# Mutations in a nanobody directed at the plasmid maintenance system killer protein

The target is the plasmid maintenance system killer protein from Pseudomonadota: MIISTRGKLAAGAIQDRYGKRFPSDLIKRTRAMLSALDAAVVLEDLRFPPGNHLEALSGNRAGQHSVRLNGQWRICFIWTDQGPAEVEIIDYH

The starting nanobody, numbered sequentially along its chain, is: QLQLVESGGGLVQAGGSMRLSCAASRNIDGYHMGWHRQAPGKQRELVAKIFYALITYADSVKGRFTISRDNTKNTVYLQMNSLKVEDTAVYYCAARKYGEREEYWGQGTQVTVSS

Here is the predicted structure of the unmutated complex.
Amino acid sequence: MIISTRGKLAAGAIQDRYGKRFPSDLIKRTRAMLSALDAAVVLEDLRFPPGNHLEALSGNRAGQHSVRLNGQWRICFIWTDQGPAEVEIIDYH
Amino acid sequence: QLQLVESGGGLVQAGGSMRLSCAASRNIDGYHMGWHRQAPGKQRELVAKIFYALITYADSVKGRFTISRDNTKNTVYLQMNSLKVEDTAVYYCAARKYGEREEYWGQGTQVTVSS
Repeated sequence: MIISTRGKLAAGAIQDRYGKRFPSDLIKRTRAMLSALDAAVVLEDLRFPPGNHLEALSGNRAGQHSVRLNGQWRICFIWTDQGPAEVEIIDYH
Repeated sequence: QLQLVESGGGLVQAGGSMRLSCAASRNIDGYHMGWHRQAPGKQRELVAKIFYALITYADSVKGRFTISRDNTKNTVYLQMNSLKVEDTAVYYCAARKYGEREEYWGQGTQVTVSS
């Protein structure tokens, strides 16, 4: 279960609300990926399909993981024993 | 405290349909809501869950079952179509408020699918 979100974009997205700057062609993929995060029981559930591109992050985001929406946008989160926390949708340029 | 009461279970022939309801004792806005089931001799399994726009189904029920919620009635539904004998189980409603650890469970409702 998603425990918490960070930022207005992720908080809106779980309610199917998106701002004008978010690519509308990514809405379906974003909904599917958030549903997969919410359903995940263990972190390894998110490695498949490989297109998720599950990564452990480093530097100022050490302790977080990300999955890719496309080549530009990612969902970042902290994996906890209760589920994904601080779920954040990021323009990763 | 949140109380959950399931209804709508019973006996149905294979291929039939049935709708389960889960009435909550208070507003369910901001809750993760779900249906689980436990067949005799098996572990309890997730059937479907809903959290705002996020919906998840077990693979065994995809395309046959539909979860929905009506926040104005504080009620969650499970529409079950094309029922199979292997769907026979006690079905439980479960809830957890977003950001909290406490889970609430209903007493369950028996669904029996006969051939």

All structures and binding effects described here are computed rather than measured.

1. Consider the binder mutations T56N and Y98V. Relative to the starting design, predicted affinity is raised. In CDR2, N56 keeps the threonine's contact with target A39 and adds a hydrogen bond to the backbone of target S35. In CDR3, Y98 lies along target I2, I3 and S4 and bonds to the T5 backbone, whereas V98 meets only I3. The amide's new bond may outweigh these losses, although neither mutation is tested alone. This variant becomes the reference, the design on which further mutations are made.

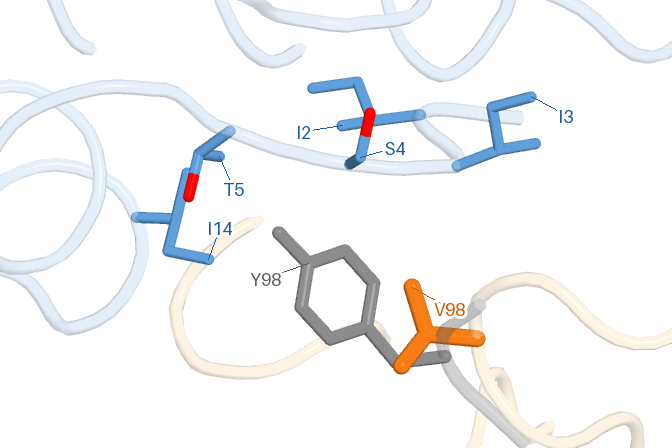
Y98V beside target I2, I3, S4 and T5, with the old side chain in gray, the new in orange and the target in blue. In every panel, a dashed line is a polar contact in that particular model; the description keeps to bonds found in a majority of the models.

2. With A53G, L54I and N56S, predicted binding suffers greatly. In the reference, A53 forms a backbone hydrogen bond with target I14, L54 rests against target I14 and L34, and N56 bonds to target S35. The variant cannot be placed reliably, so it is only an inference that glycine's flexibility, isoleucine's branching or serine's shorter reach unsettles CDR2.

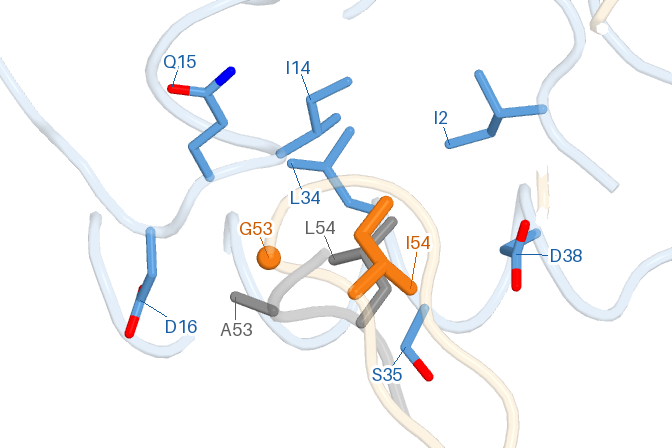
L54I and A53G with target I14, Q15, D16 and L34.

3. The predicted effect of F51Y and I55L on binding, judged against the reference, is a large reduction. F51 sits among target I2, I14 and D38, while I55 only grazes target S35. No dependable complex emerges. Burying a hydroxyl beside two isoleucines could be costly, though I55L may also contribute.

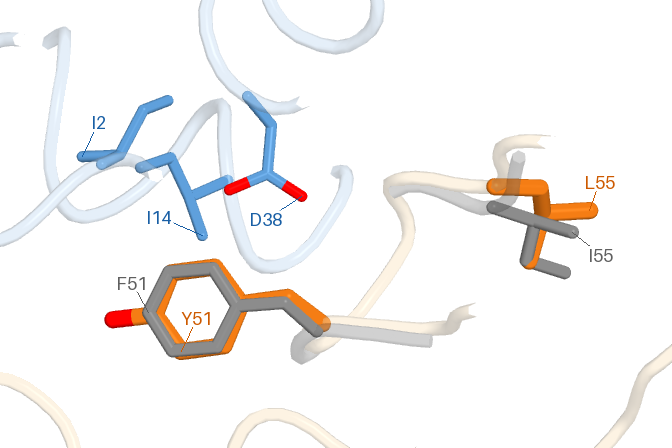
F51Y and I55L with target I2, I14 and D38.

4. For F51W, Y52F and V98L, the prediction is much weaker binding. Tryptophan enlarges the ring lodged against target I2 and I14, phenylalanine removes a hydroxyl near target I14 and Q15, and leucine adds bulk at target I3. Crowding at position 51 is plausible, but the variant's structure is too uncertain to show it.

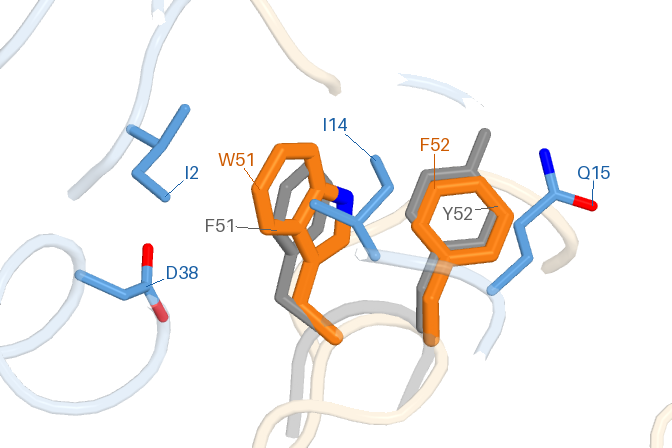
F51W and Y52F with target I2, I14, Q15 and D38.

5. Against this target, F51L, Y52S and N56F are predicted to be strongly unfavorable. Both aromatic rings that cover target I14 disappear, as does the amide beside the backbone of target S35. With no trustworthy arrangement to inspect, lost packing and lost hydrogen bonding both remain possible causes.

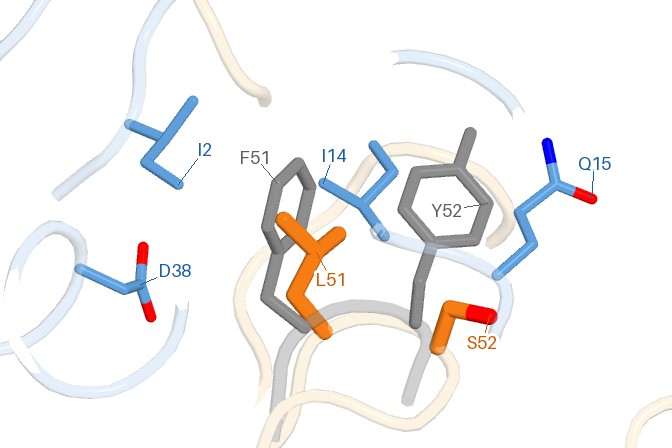
F51L and Y52S, superimposed on the reference pose, with target I2, I14 and Q15.

6. Examined in silico, Y52A with V98A appears to improve binding. A52 keeps the tyrosine's contact with target I14 but gives up Q15, and A98 only brushes target I2 and I3, where valine presses against I3. These diminished contacts do not explain the gain, but they suggest that neither position requires a large side chain. Both mutations enter the reference.

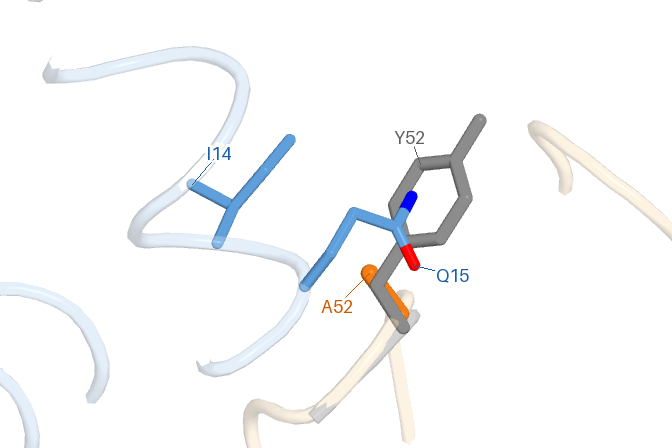
Y52A with target I14 and Q15.

7. Consider H32I and R101F. Relative to the reference, modelled affinity is sharply lowered. H32, in CDR1, lies against target M1 and I2 and bonds to the I2 backbone. R101, in CDR3, forms a salt bridge with target D81 and touches Q82. Hydrophobic side chains can supply neither polar interaction, which may be why the variant finds no convincing position on the target.

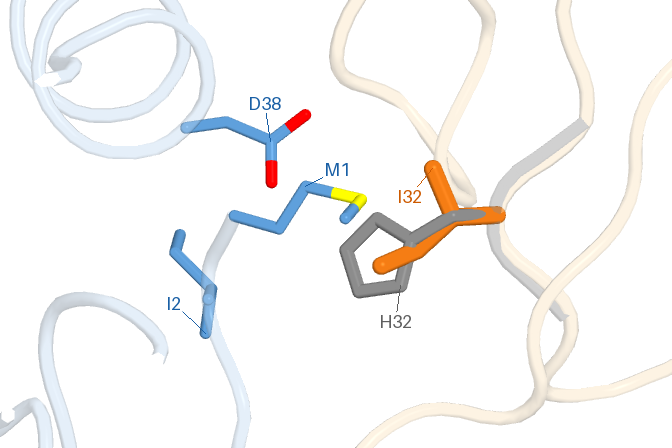
H32I, superimposed on the reference pose, with target M1, I2 and D38.

8. With E100G, R101D and E103F, computed binding suffers severely. G100 loses a marginal contact with target Q82. D101 hydrogen-bonds to Q82 but forfeits the salt bridge to target D81, while F103 reaches target M1, which the glutamate does not. Replacing a positive charge with a negative one near D81 probably costs more than the new contacts return.

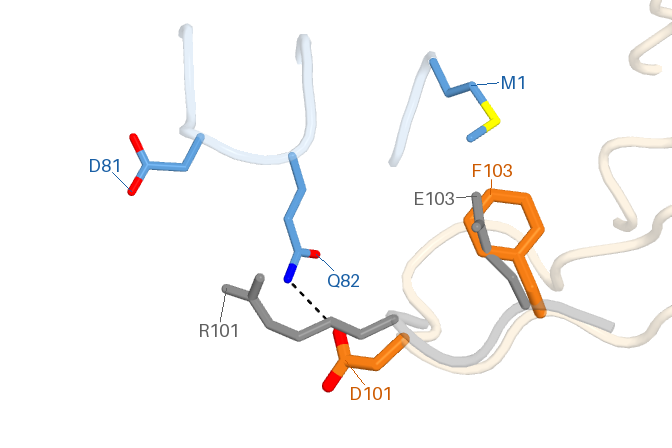
R101D and E103F with target M1, D81 and Q82.

9. The expected effect of A53L, L54S and E100N on binding is a steep reduction. A53 lies close against target Q15 and D16, where leucine may not fit, and serine withdraws the hydrophobic surface that L54 offers target I14 and L34. E100 scarcely reaches the target, so the CDR2 mutations seem the likelier cause, although the new contacts cannot be established.

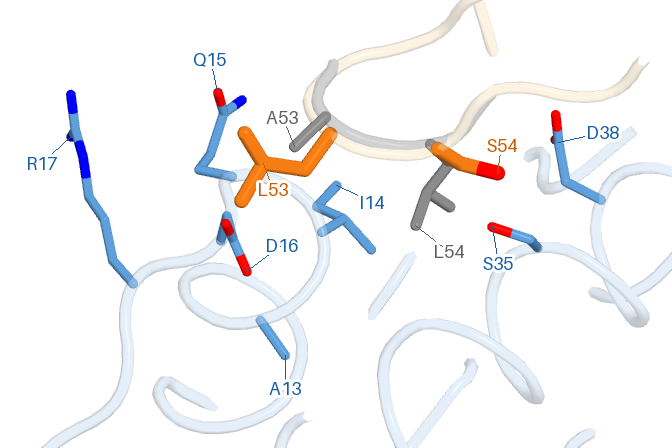
L54S and A53L, superimposed on the reference pose, with target I14, Q15, D16 and S35.

10. For D29E, A52Y and A98M, the prediction is stronger binding. Binder position 29 makes no persistent contact with either side chain. The restored Y52 regains target Q15, M98 settles against target I3, and the neighboring binder residue G99 gains a backbone-to-backbone hydrogen bond with I3. A flexible methionine may help CDR3 align with the target's N-terminal segment, but its share cannot be separated from the others. All three mutations are carried into the reference.

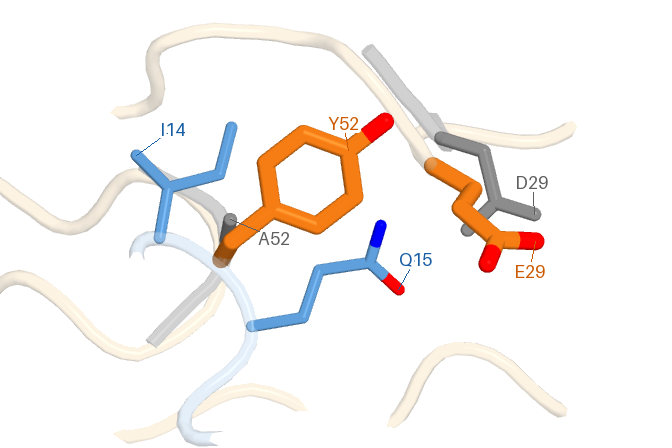
A52Y and D29E with target I14 and Q15.

11. Against this target, Y52N with L54Y is computed to be highly unfavorable. The ring over target I14 and Q15 is removed, and a larger residue replaces the leucine among target I14, L34 and S35. The resulting complex is poorly defined. Since alanine is accepted at position 52 in variant 6, excess bulk at 54 is the more plausible explanation.

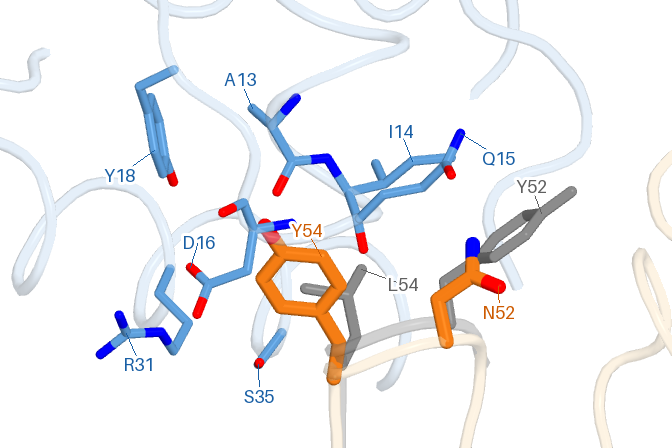
L54Y and Y52N, superimposed on the reference pose, with target I14, Q15, R31 and S35.

12. Consider K49H and N56Y. Relative to the reference, predicted affinity is greatly lowered. K49 engages target D38 through both a salt bridge and a hydrogen bond to its backbone, and N56 bonds to target S35. Histidine is shorter than lysine and mostly uncharged, while tyrosine is much larger than asparagine. Either could break these links, though no reliable structure confirms it.

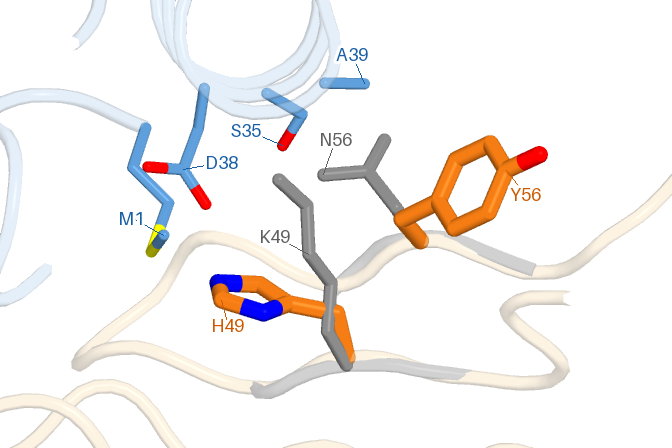
K49H and N56Y, superimposed on the reference pose, with target S35, D38 and A39.

13. The modelled effect of H32W, N56M and E100Q on binding is a large reduction. In the reference, H32 hydrogen-bonds to both the target I2 backbone and target D38, an arrangement that a bulky indole is unlikely to copy. Methionine cannot replace the amide's bond to target S35, and E100 is peripheral. The variant's placement remains unresolved.

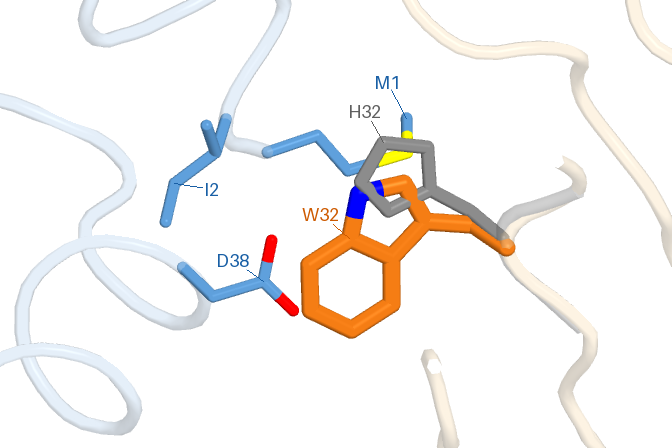
H32W, superimposed on the reference pose, with target M1, I2 and D38.

14. With H32Y and E100S, predicted binding suffers heavily. Y32 retains the hydrogen bonds to target I2 and D38, but its packing shifts from I2 to D38, and S100 loses a faint contact with target Q82. Binder L54 and N56 gain contacts with D38, whereas F51 parts from target I2 and D38, and A53 from target Q15. The larger ring may displace F51, suggesting that preserved hydrogen bonds do not ensure a good fit, although E100S cannot be excluded.

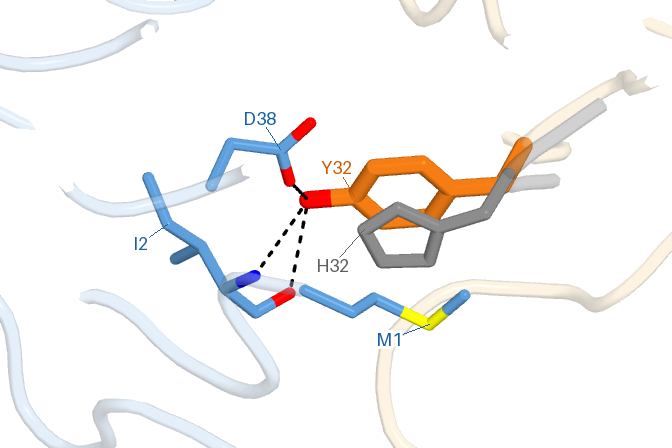
H32Y with target M1, I2 and D38.

15. Against this target, L54W with G99I is expected to be very unfavorable. Tryptophan may overfill the leucine's site at target I14, L34 and S35, as proposed for tyrosine. Branched isoleucine may prevent the backbone conformation through which G99 bonds to target I3. Both readings are tentative, because no credible bound arrangement is obtained.

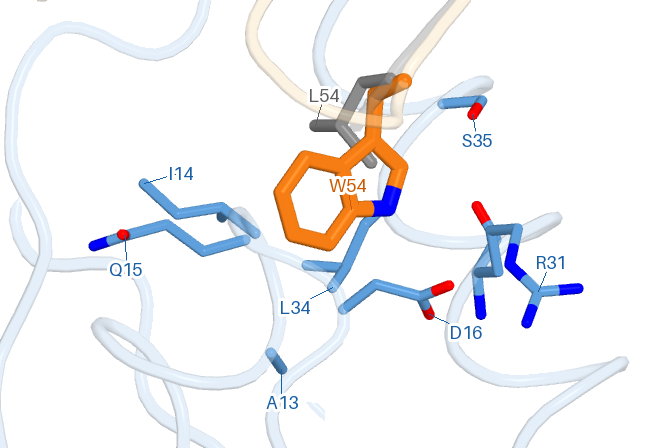
L54W, superimposed on the reference pose, with target I14, R31, L34 and S35.

16. Examined in silico, N56M with R101T appears to weaken binding greatly. M56 leans on target A39 but lacks the hydrogen bond to target S35. T101 loses the salt bridge to target D81 and hardly reaches Q82. The loss of these polar links probably accounts for the decline, in unknown proportions, and the reference is retained.

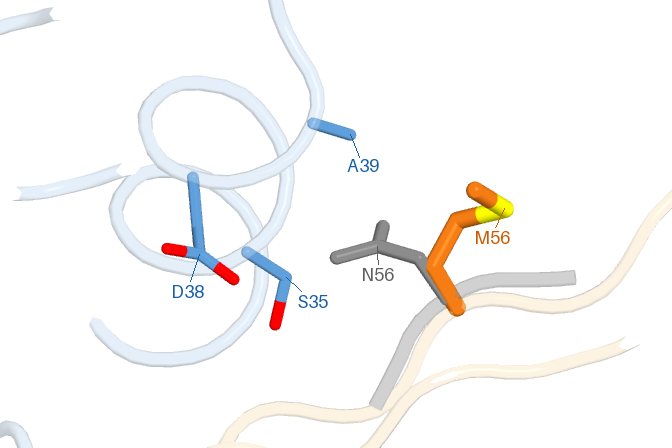
N56M with target S35, D38 and A39.

The best design overall is variant 10, which differs from the start by D29E, T56N and Y98M. It is predicted to bind far better than the starting nanobody, with moderate confidence in the modelled interface.

Its sequence is: QLQLVESGGGLVQAGGSMRLSCAASRNIEGYHMGWHRQAPGKQRELVAKIFYALINYADSVKGRFTISRDNTKNTVYLQMNSLKVEDTAVYYCAARKMGEREEYWGQGTQVTVSS

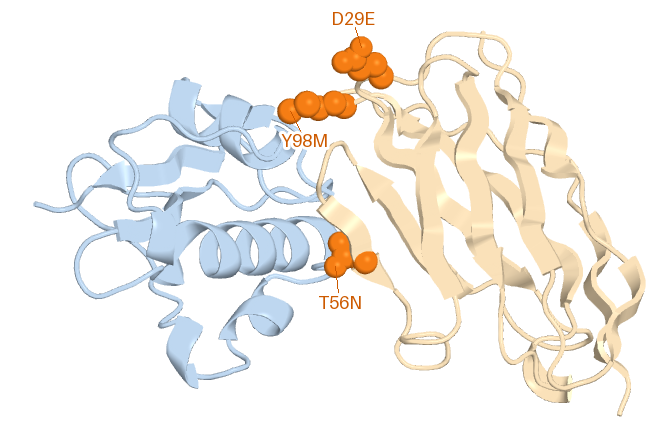
The whole final complex, with the target in pale blue, the binder in pale orange and the side chains that differ from the start as orange spheres.

The predictions favor a closely fitted hydrophobic CDR2 around target I14, with phenylalanine at binder position 51, alanine at 53 and leucine at 54. Around it they favor specific polar partners: a compact H32 for target I2 and D38, a positive K49 for target D38, the N56 amide for target S35, and a positive R101 for target D81. In CDR3, binder R96 covers target M1, while M98 and G99 meet target I3 through side chain and backbone respectively. Binder positions 52 and 98 are more permissive, each accepting alanine in an improved variant.

The predictions disfavor resizing binder residues 51, 53 and 54, enlarging 32 or 99, placing hydrophobic residues at 56, and removing the positive charge at 49 or 101. Because every variant combines mutations, each of these preferences remains an inference.